# Recognizing a helix and a strand on an acyl-CoA thioesterase

A surface that mixes charged groups, apolar side chains and exposed backbone poses a chemical dilemma: covering its greasy parts also strips water from polar atoms, which then need new partners. A nanobody faced this problem on an acyl-CoA thioesterase from Balneolaceae, at a site built from helix, strand and loop. All structures and outcomes described here were a model's predictions, and none came from the laboratory.

Target sequence: MGYVYNGRYLEYFEAARTEMIRSYGLSYRNMEDEGIMLPVINAELEYKSPVFYDEEINIKVLLYEVPVARLVTYYKVVANERQKLCVEGKVVLCFMDEETRRPIRAPKFFLDSIPNFSK

Starting nanobody: QVQLVETGGGLVQAGGSLRLSCAASGRTDRIVAMAWFRQAPGTEREFVALISYGGNAEYADSVKGRFVISRDNDKNMAYLQMNSLKSEDTAIYYCGATPYFVFGGRYRANAYDYWGQGTQVTVSS

Co-folded model of the target and the binder:
């Protein structure tokens, strides 16, 4: 098969999201140490054009809304050489207490670390 | 939604210095990264430097050690300090910006959503 499997994009989104979070001075490890989980609870994808298996892509991640109980992230997958938007995505994560497994509000240290649009 | 305006270009002698400025206006609260690209006649637009919202900078090998990118988030400005200029640095310099965190390909022009009209830098021998 010469195209990227549809399910593979969620893996790409996770990698990109992890790097975005790290660029803010955060990490899943830091949140885990604070007893906070951030599971994915919803994902939506729109496949506009296939991506070839060895094709170079970039993944644009947008954090549009200020998190409250949910972290909502948006994605664009662009084929670099063709300069083509191939996939759009939305992934919703929930802040949860690791011990109780109950939803919680986005912790202050998370909110203080993300870009200033939260103000 | 975002407008970018470059200033500071001009004619300079080889070995000299020049500082470019990029002023952003409009919906600037959403800008995550800003970058400088350049284009010489007959070439494609090539990456020069980028700076993230947090101040992390990356440079093309050809300018590393000579150019310094910086930004002032309060003023919505990005700057490119160009030192030890060479004739091959002659080009139109473009400021680019994006509201996205870009994973993979951030050195590509298509990673940036907003562009200025460019400012000419000419390095004479």

Residues were numbered sequentially along each chain, without an antibody numbering scheme. Of the binder's three recognition loops, CDR3 made most of the initial contacts. Each variant was built on the best design so far and compared with it.

## The strand and its borders

The first variant was Y53F/N110D. The binder's Tyr53, in CDR2, had rested on the target's Pro115, while Asn110, in CDR3, had hydrogen-bonded to Asn58 and Asn80 and, through its backbone, to Lys60. The change was predicted to hurt binding. Phe53 stayed on Pro115, but Asp110 traded those bonds for one to Gln83, and the binder's Arg108 lost its salt bridge to Glu56. The thinner polar network was a plausible cause.

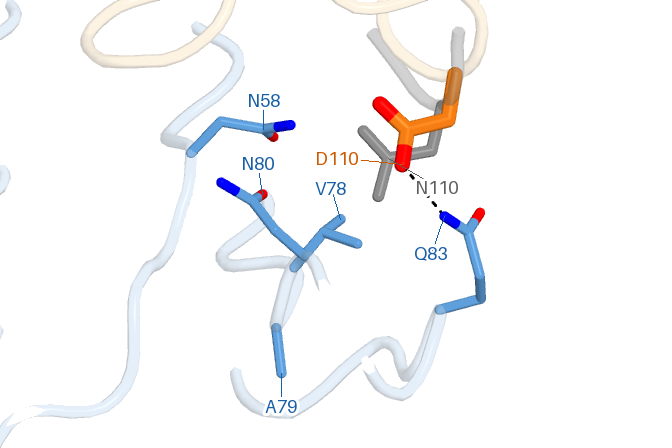
N110D near the target's Asn58, Asn80 and Gln83, with the old side chain gray, the new one orange and target residues blue. Only one of the repeated predictions is pictured each time, with dashes for its possible hydrogen bonds; only those that persist from model to model count as bonds in the text.

Y112E/D113W altered the end of CDR3, where Tyr112 had no lasting target contact and Asp113 paired with the target's Lys60. For modelled binding, the pair was very harmful. The nanobody could no longer be placed reliably, so the cause remained open. Tryptophan could not supply the lost charge, but disturbed loop support was also possible.

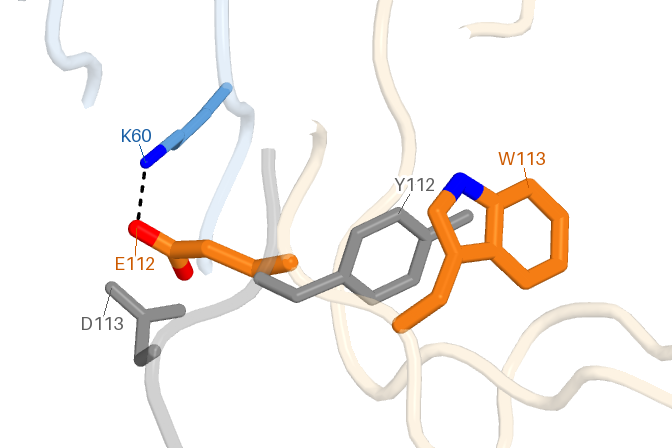
Y112E/D113W beside the target's Lys60.

R30G/N110P replaced CDR1's Arg30, which lay against the target's Tyr64 and bonded to its backbone, together with Asn110 and its polar network. This variant was predicted to bind less favorably than the best design so far. Gly30 made no persistent contact, and Pro110 merely leaned on Gln83. Proline has no hydrogen-bond donor, so lost polar contacts may again have contributed.

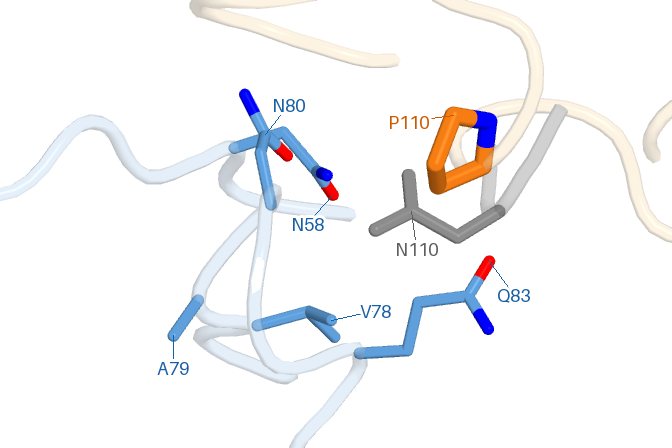
N110P near the target's Asn58, Asn80 and Gln83.

P99L/F101Y moved to the start of CDR3. Pro99 had grazed the target's Leu62; Phe101 had nestled against Glu19, Met20, Ser23 and Val61, also pairing backbone to backbone with Val61. Predicted affinity decreased. Leu99 gained nothing, and Tyr101 kept the backbone bond but no longer packed against Val61. Its hydroxyl may have lacked a partner, though losing proline's rigidity could also have mattered.

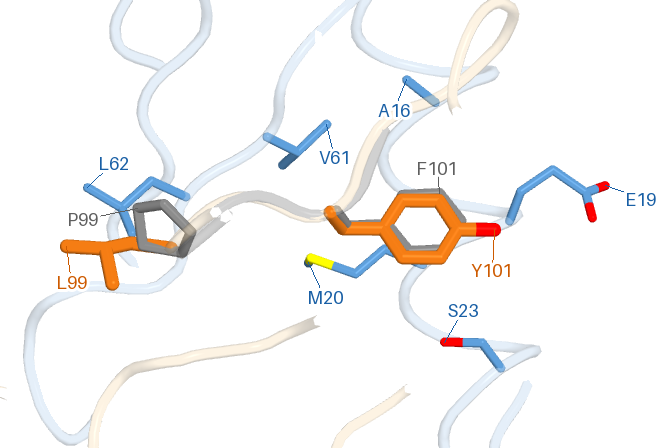
P99L/F101Y with the target's Glu19, Met20, Ser23, Val61 and Leu62.

R30M/V102Y changed the binder's arginine at the target's Tyr64 and the CDR3 valine resting on Asn58. The variant was computed to bind far less strongly. No dependable binding geometry emerged. Tyrosine might have been too bulky between the two residues that paired with the target's strand, but its effect could not be separated from that of Met30.

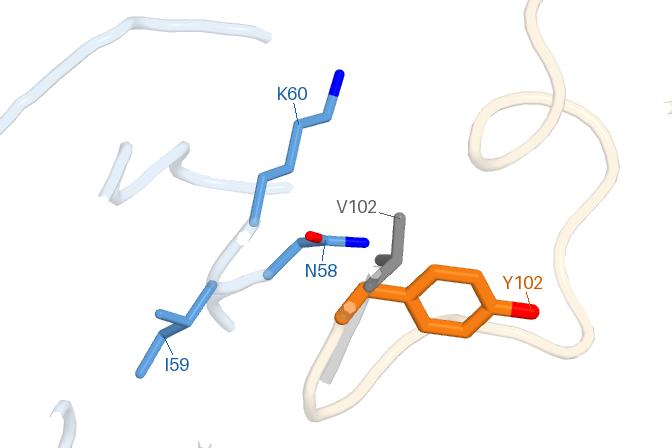
V102Y beside the target's Asn58, Ile59 and Lys60.

## The target's tail and Lys60

In D29G/N56I, the outgoing Asp29 of CDR1 had only brushed the target's Asn116 and Phe117, and Asn56 of CDR2 had no stable contact. The mutations were predicted to stabilize the complex and were carried forward. Gly29 formed a backbone bond with Lys119, and Ile56 skimmed Arg22 and Ser23. The binder's Ser52 and Tyr53 also engaged Ser23 and Tyr24, respectively, although its Asp113 lost the salt bridge to Lys60. Closer seating of both loops probably outweighed that loss.

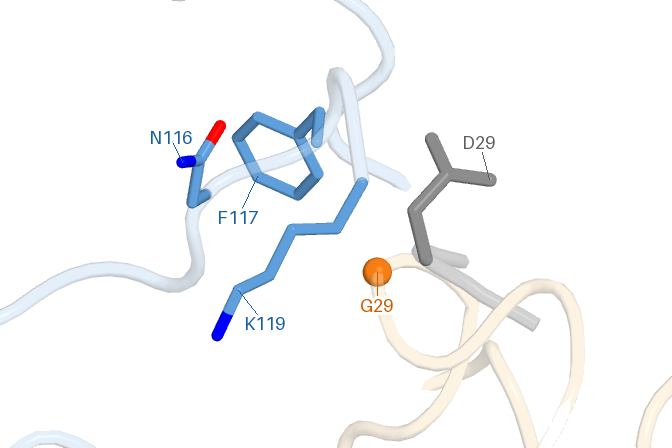
D29G near the target's Asn116, Phe117 and Lys119.

V102T/A111N introduced polar groups into CDR3, where Val102 lay on the target's Asn58 and Ala111 made no regular contact. The change helped predicted binding, and both mutations were kept. Thr102, similar to valine in shape, stayed on Asn58, while Asn111 hydrogen-bonded to Lys60. Giving that lysine a new partner was the likeliest benefit.

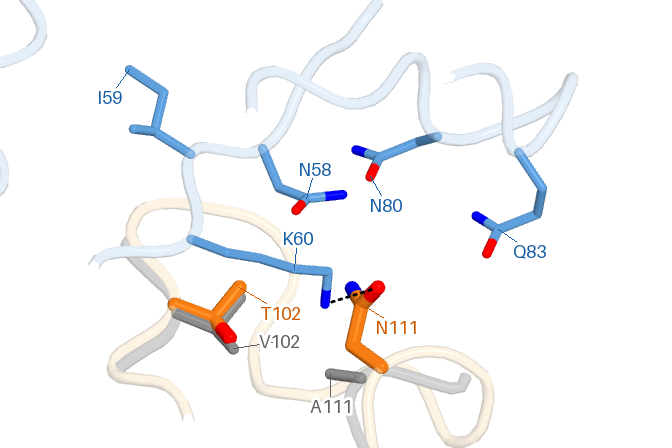
V102T/A111N near the target's Asn58 and Lys60.

## The helix end and its surroundings

G29F/G54K replaced two binder glycines with backbone bonds to the target, Gly29 to Lys119 and CDR2's Gly54 to Ser23. For computed binding, this was severely harmful. Phe29 reached Phe117, but both bonds vanished, as did the contacts of Ser52 with Ser23 and Tyr53 with Tyr24. The returning Asp113 salt bridge did not compensate. Large side chains presumably obstructed the close approach that glycine allowed.

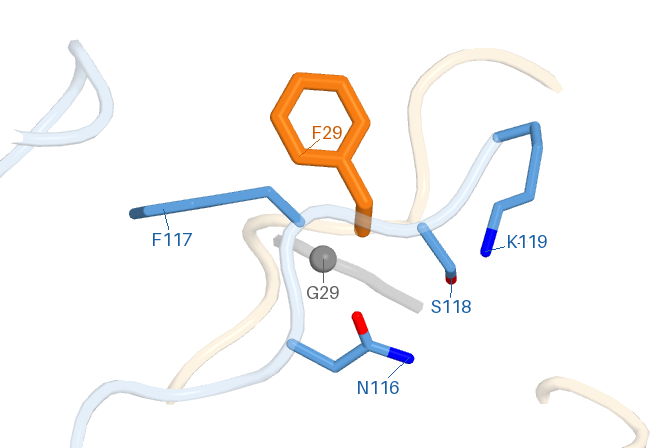
G29F beside the target's Phe117 and Lys119.

Y53D/F101H made two aromatic positions more polar. The binder's Tyr53 by then covered the target's Tyr24, Ser113, Ile114 and Pro115, while Phe101 bridged helix and strand. The variant was expected to bind much less favorably than the best design so far. The nanobody shifted: both new residues hydrogen-bonded to Tyr24, but packing shrank and the bonds from Gly29 and Ser52 disappeared. New polar contacts apparently could not replace broad aromatic coverage.

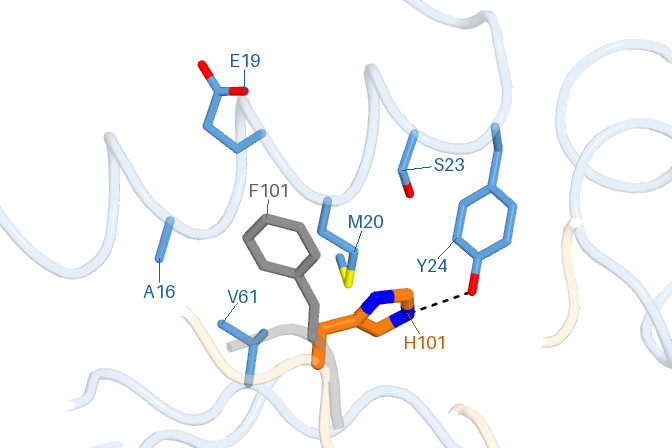
F101H among the target's Met20, Tyr24 and Val61.

## The CDR3 flank and the backbone contacts

N110L/N111S removed neighboring binder amides, Asn110 now resting on the target's Gln83 and Asn111 bonding to Lys60. Expected affinity fell. Leu110 still touched Gln83, whereas Ser111 made no sustained contact. Serine was perhaps too short to reach the lysine, and leucine may have suited the polar surroundings poorly.

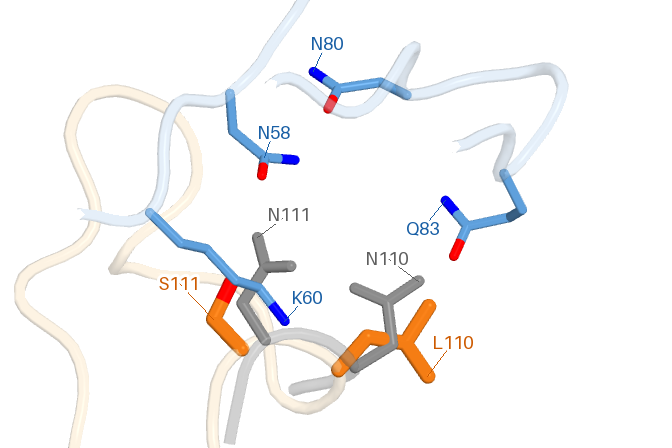
N110L/N111S near the target's Lys60 and Gln83.

G54N/G104E replaced the binder's Gly54, backbone-paired with the target's Ser23, and CDR3's Gly104, which scarcely met Asn58. The variant was predicted to bind far less strongly. Asn54 bonded to the Ser23 backbone in place of the main-chain pairing, and Glu104 remained peripheral. These modest changes did not explain so large a loss; either loop may have needed a conformation accessible mainly to glycine.

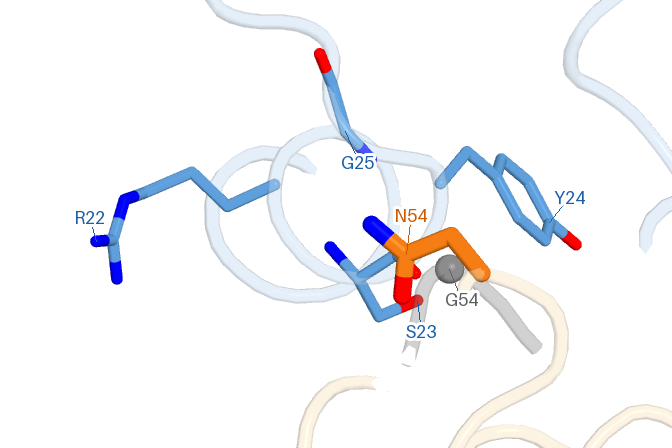
G54N beside the target's Ser23 and Tyr24.

I56T/Y100P altered the binder's Ile56, by then settled against the target's Ser23, and CDR3's Tyr100, which lay over Lys60 and Leu62. The modelled complex was greatly destabilized. Thr56 lost touch with the target, while Pro100 retained both neighbors. Proline offered less surface, however, and may have strained the backbone just before the strand pairing.

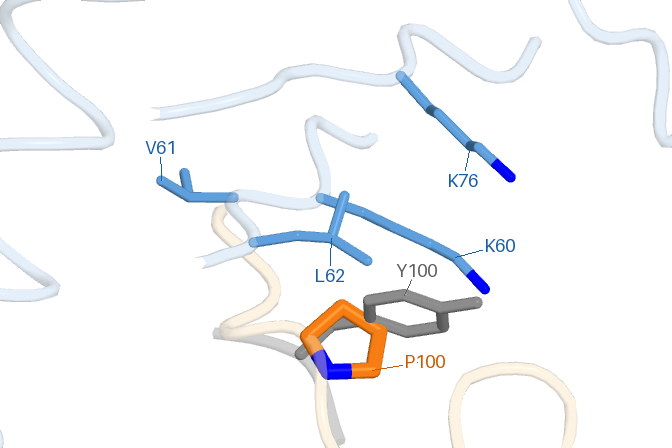
Y100P against the target's Lys60 and Leu62.

## Between helix and strand

S52R/F103S changed the binder's Ser52, hydrogen-bonded to the target's Ser23 backbone, and CDR3's Phe103, which contacted Ala15, Ala16, Glu19 and Ile59 and paired with the Ile59 backbone. The change hurt predicted binding. Ser103 kept that pairing and bonded to Glu19, but Arg52 hardly touched Ser23, and Gly54 lost its bond there. Crowding by arginine was a reasonable suspect, although the lost ring could have contributed.

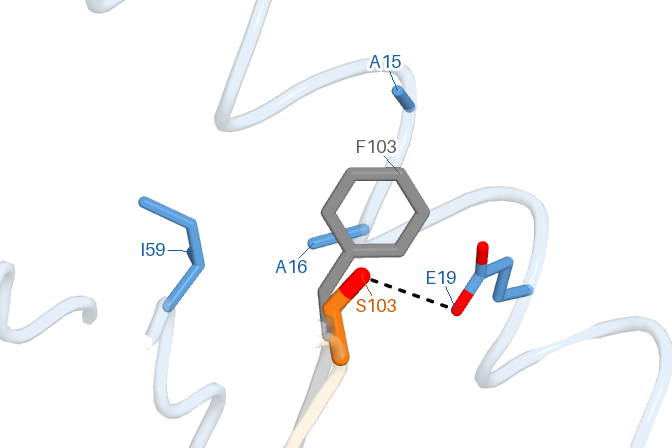
F103S among the target's Ala16, Glu19 and Ile59.

F101W/T102V enlarged the binder's ring at the target's Met20 and Val61 and restored valine where threonine lay on Asn58. For computed binding, the pair was essentially inconsequential, so it was not retained. Trp101 kept the Val61 backbone bond and added a hydrogen bond to Glu19, with which the binder's Arg106 also formed a salt bridge. These gains may have offset lost packing on Val61. Val102 still rested on Asn58.

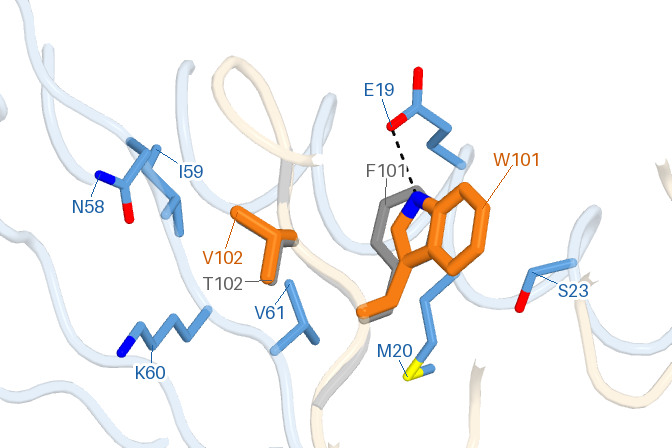
F101W/T102V with the target's Glu19, Met20, Asn58 and Val61.

T98R/F103N replaced CDR3's Thr98, which had no enduring target contact, and Phe103, which spanned the target's helix and Ile59. This variant was predicted to bind more favorably than the best design so far, and it was adopted. Asn103 gave up the helix contacts but kept the main-chain pairing and added a side-chain bond to the Ile59 backbone. The binder's Tyr100 also bonded to Lys60. Better satisfaction of the strand edge may have helped, though Arg98, itself without a steady contact, could have acted indirectly.

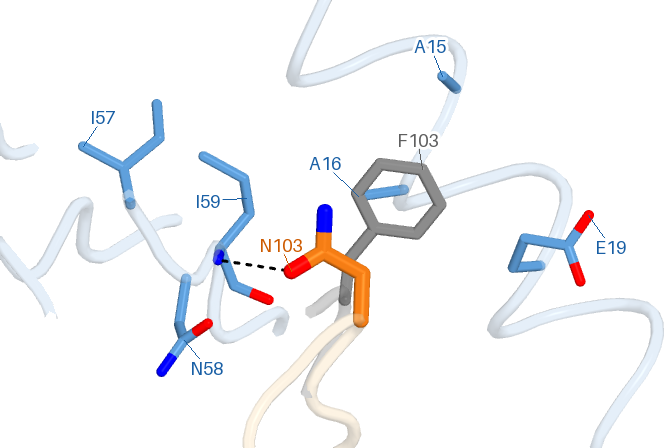
F103N beside the target's Glu19 and Ile59.

## What the site asked of a binder

That variant was the best overall. It carried D29G/N56I/T98R/V102T/F103N/A111N, had a confidently modelled interface and was predicted to bind far better than the starting nanobody.

Final nanobody: QVQLVETGGGLVQAGGSLRLSCAASGRTGRIVAMAWFRQAPGTEREFVALISYGGIAEYADSVKGRFVISRDNDKNMAYLQMNSLKSEDTAIYYCGARPYFTNGGRYRANNYDYWGQGTQVTVSS

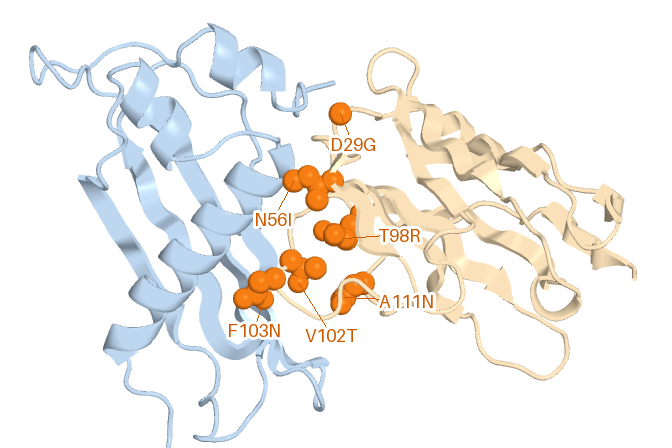
The final complex, with the target pale blue, the binder pale orange and side chains that differ from the start as orange spheres.

Because mutations came in pairs, preferences at single positions remained inferences. The predictions favored a CDR3 whose backbone at positions 101 and 103 paired with the target's Val61 and Ile59. Around that core, they favored tyrosine at 100 over Lys60 and Leu62, phenylalanine or tryptophan at 101 against Met20, compact threonine or valine at 102, and asparagine at 103. Asparagines also suited binder positions 110 and 111, near Gln83 and Lys60, although the bond from 111 was not evident in the final model.

At the target's Ser23 and Tyr24, the favored CDR2 combined a small hydrogen-bonding Ser52, an aromatic Tyr53 extending to Pro115, a Gly54 free to approach closely and an apolar Ile56. In CDR1, glycine was preferred at 29, while Arg27 ultimately supplied the bond to the target's Lys119.

The predictions argued against bulk at binder positions 29, 52, 54 and 102, proline at 100 or 110, small polar replacements for the rings at 53 and 101, and the joint replacement of Tyr112 and Asp113. Added hydrogen bonds were favored chiefly when the loops stayed seated against both helix and strand.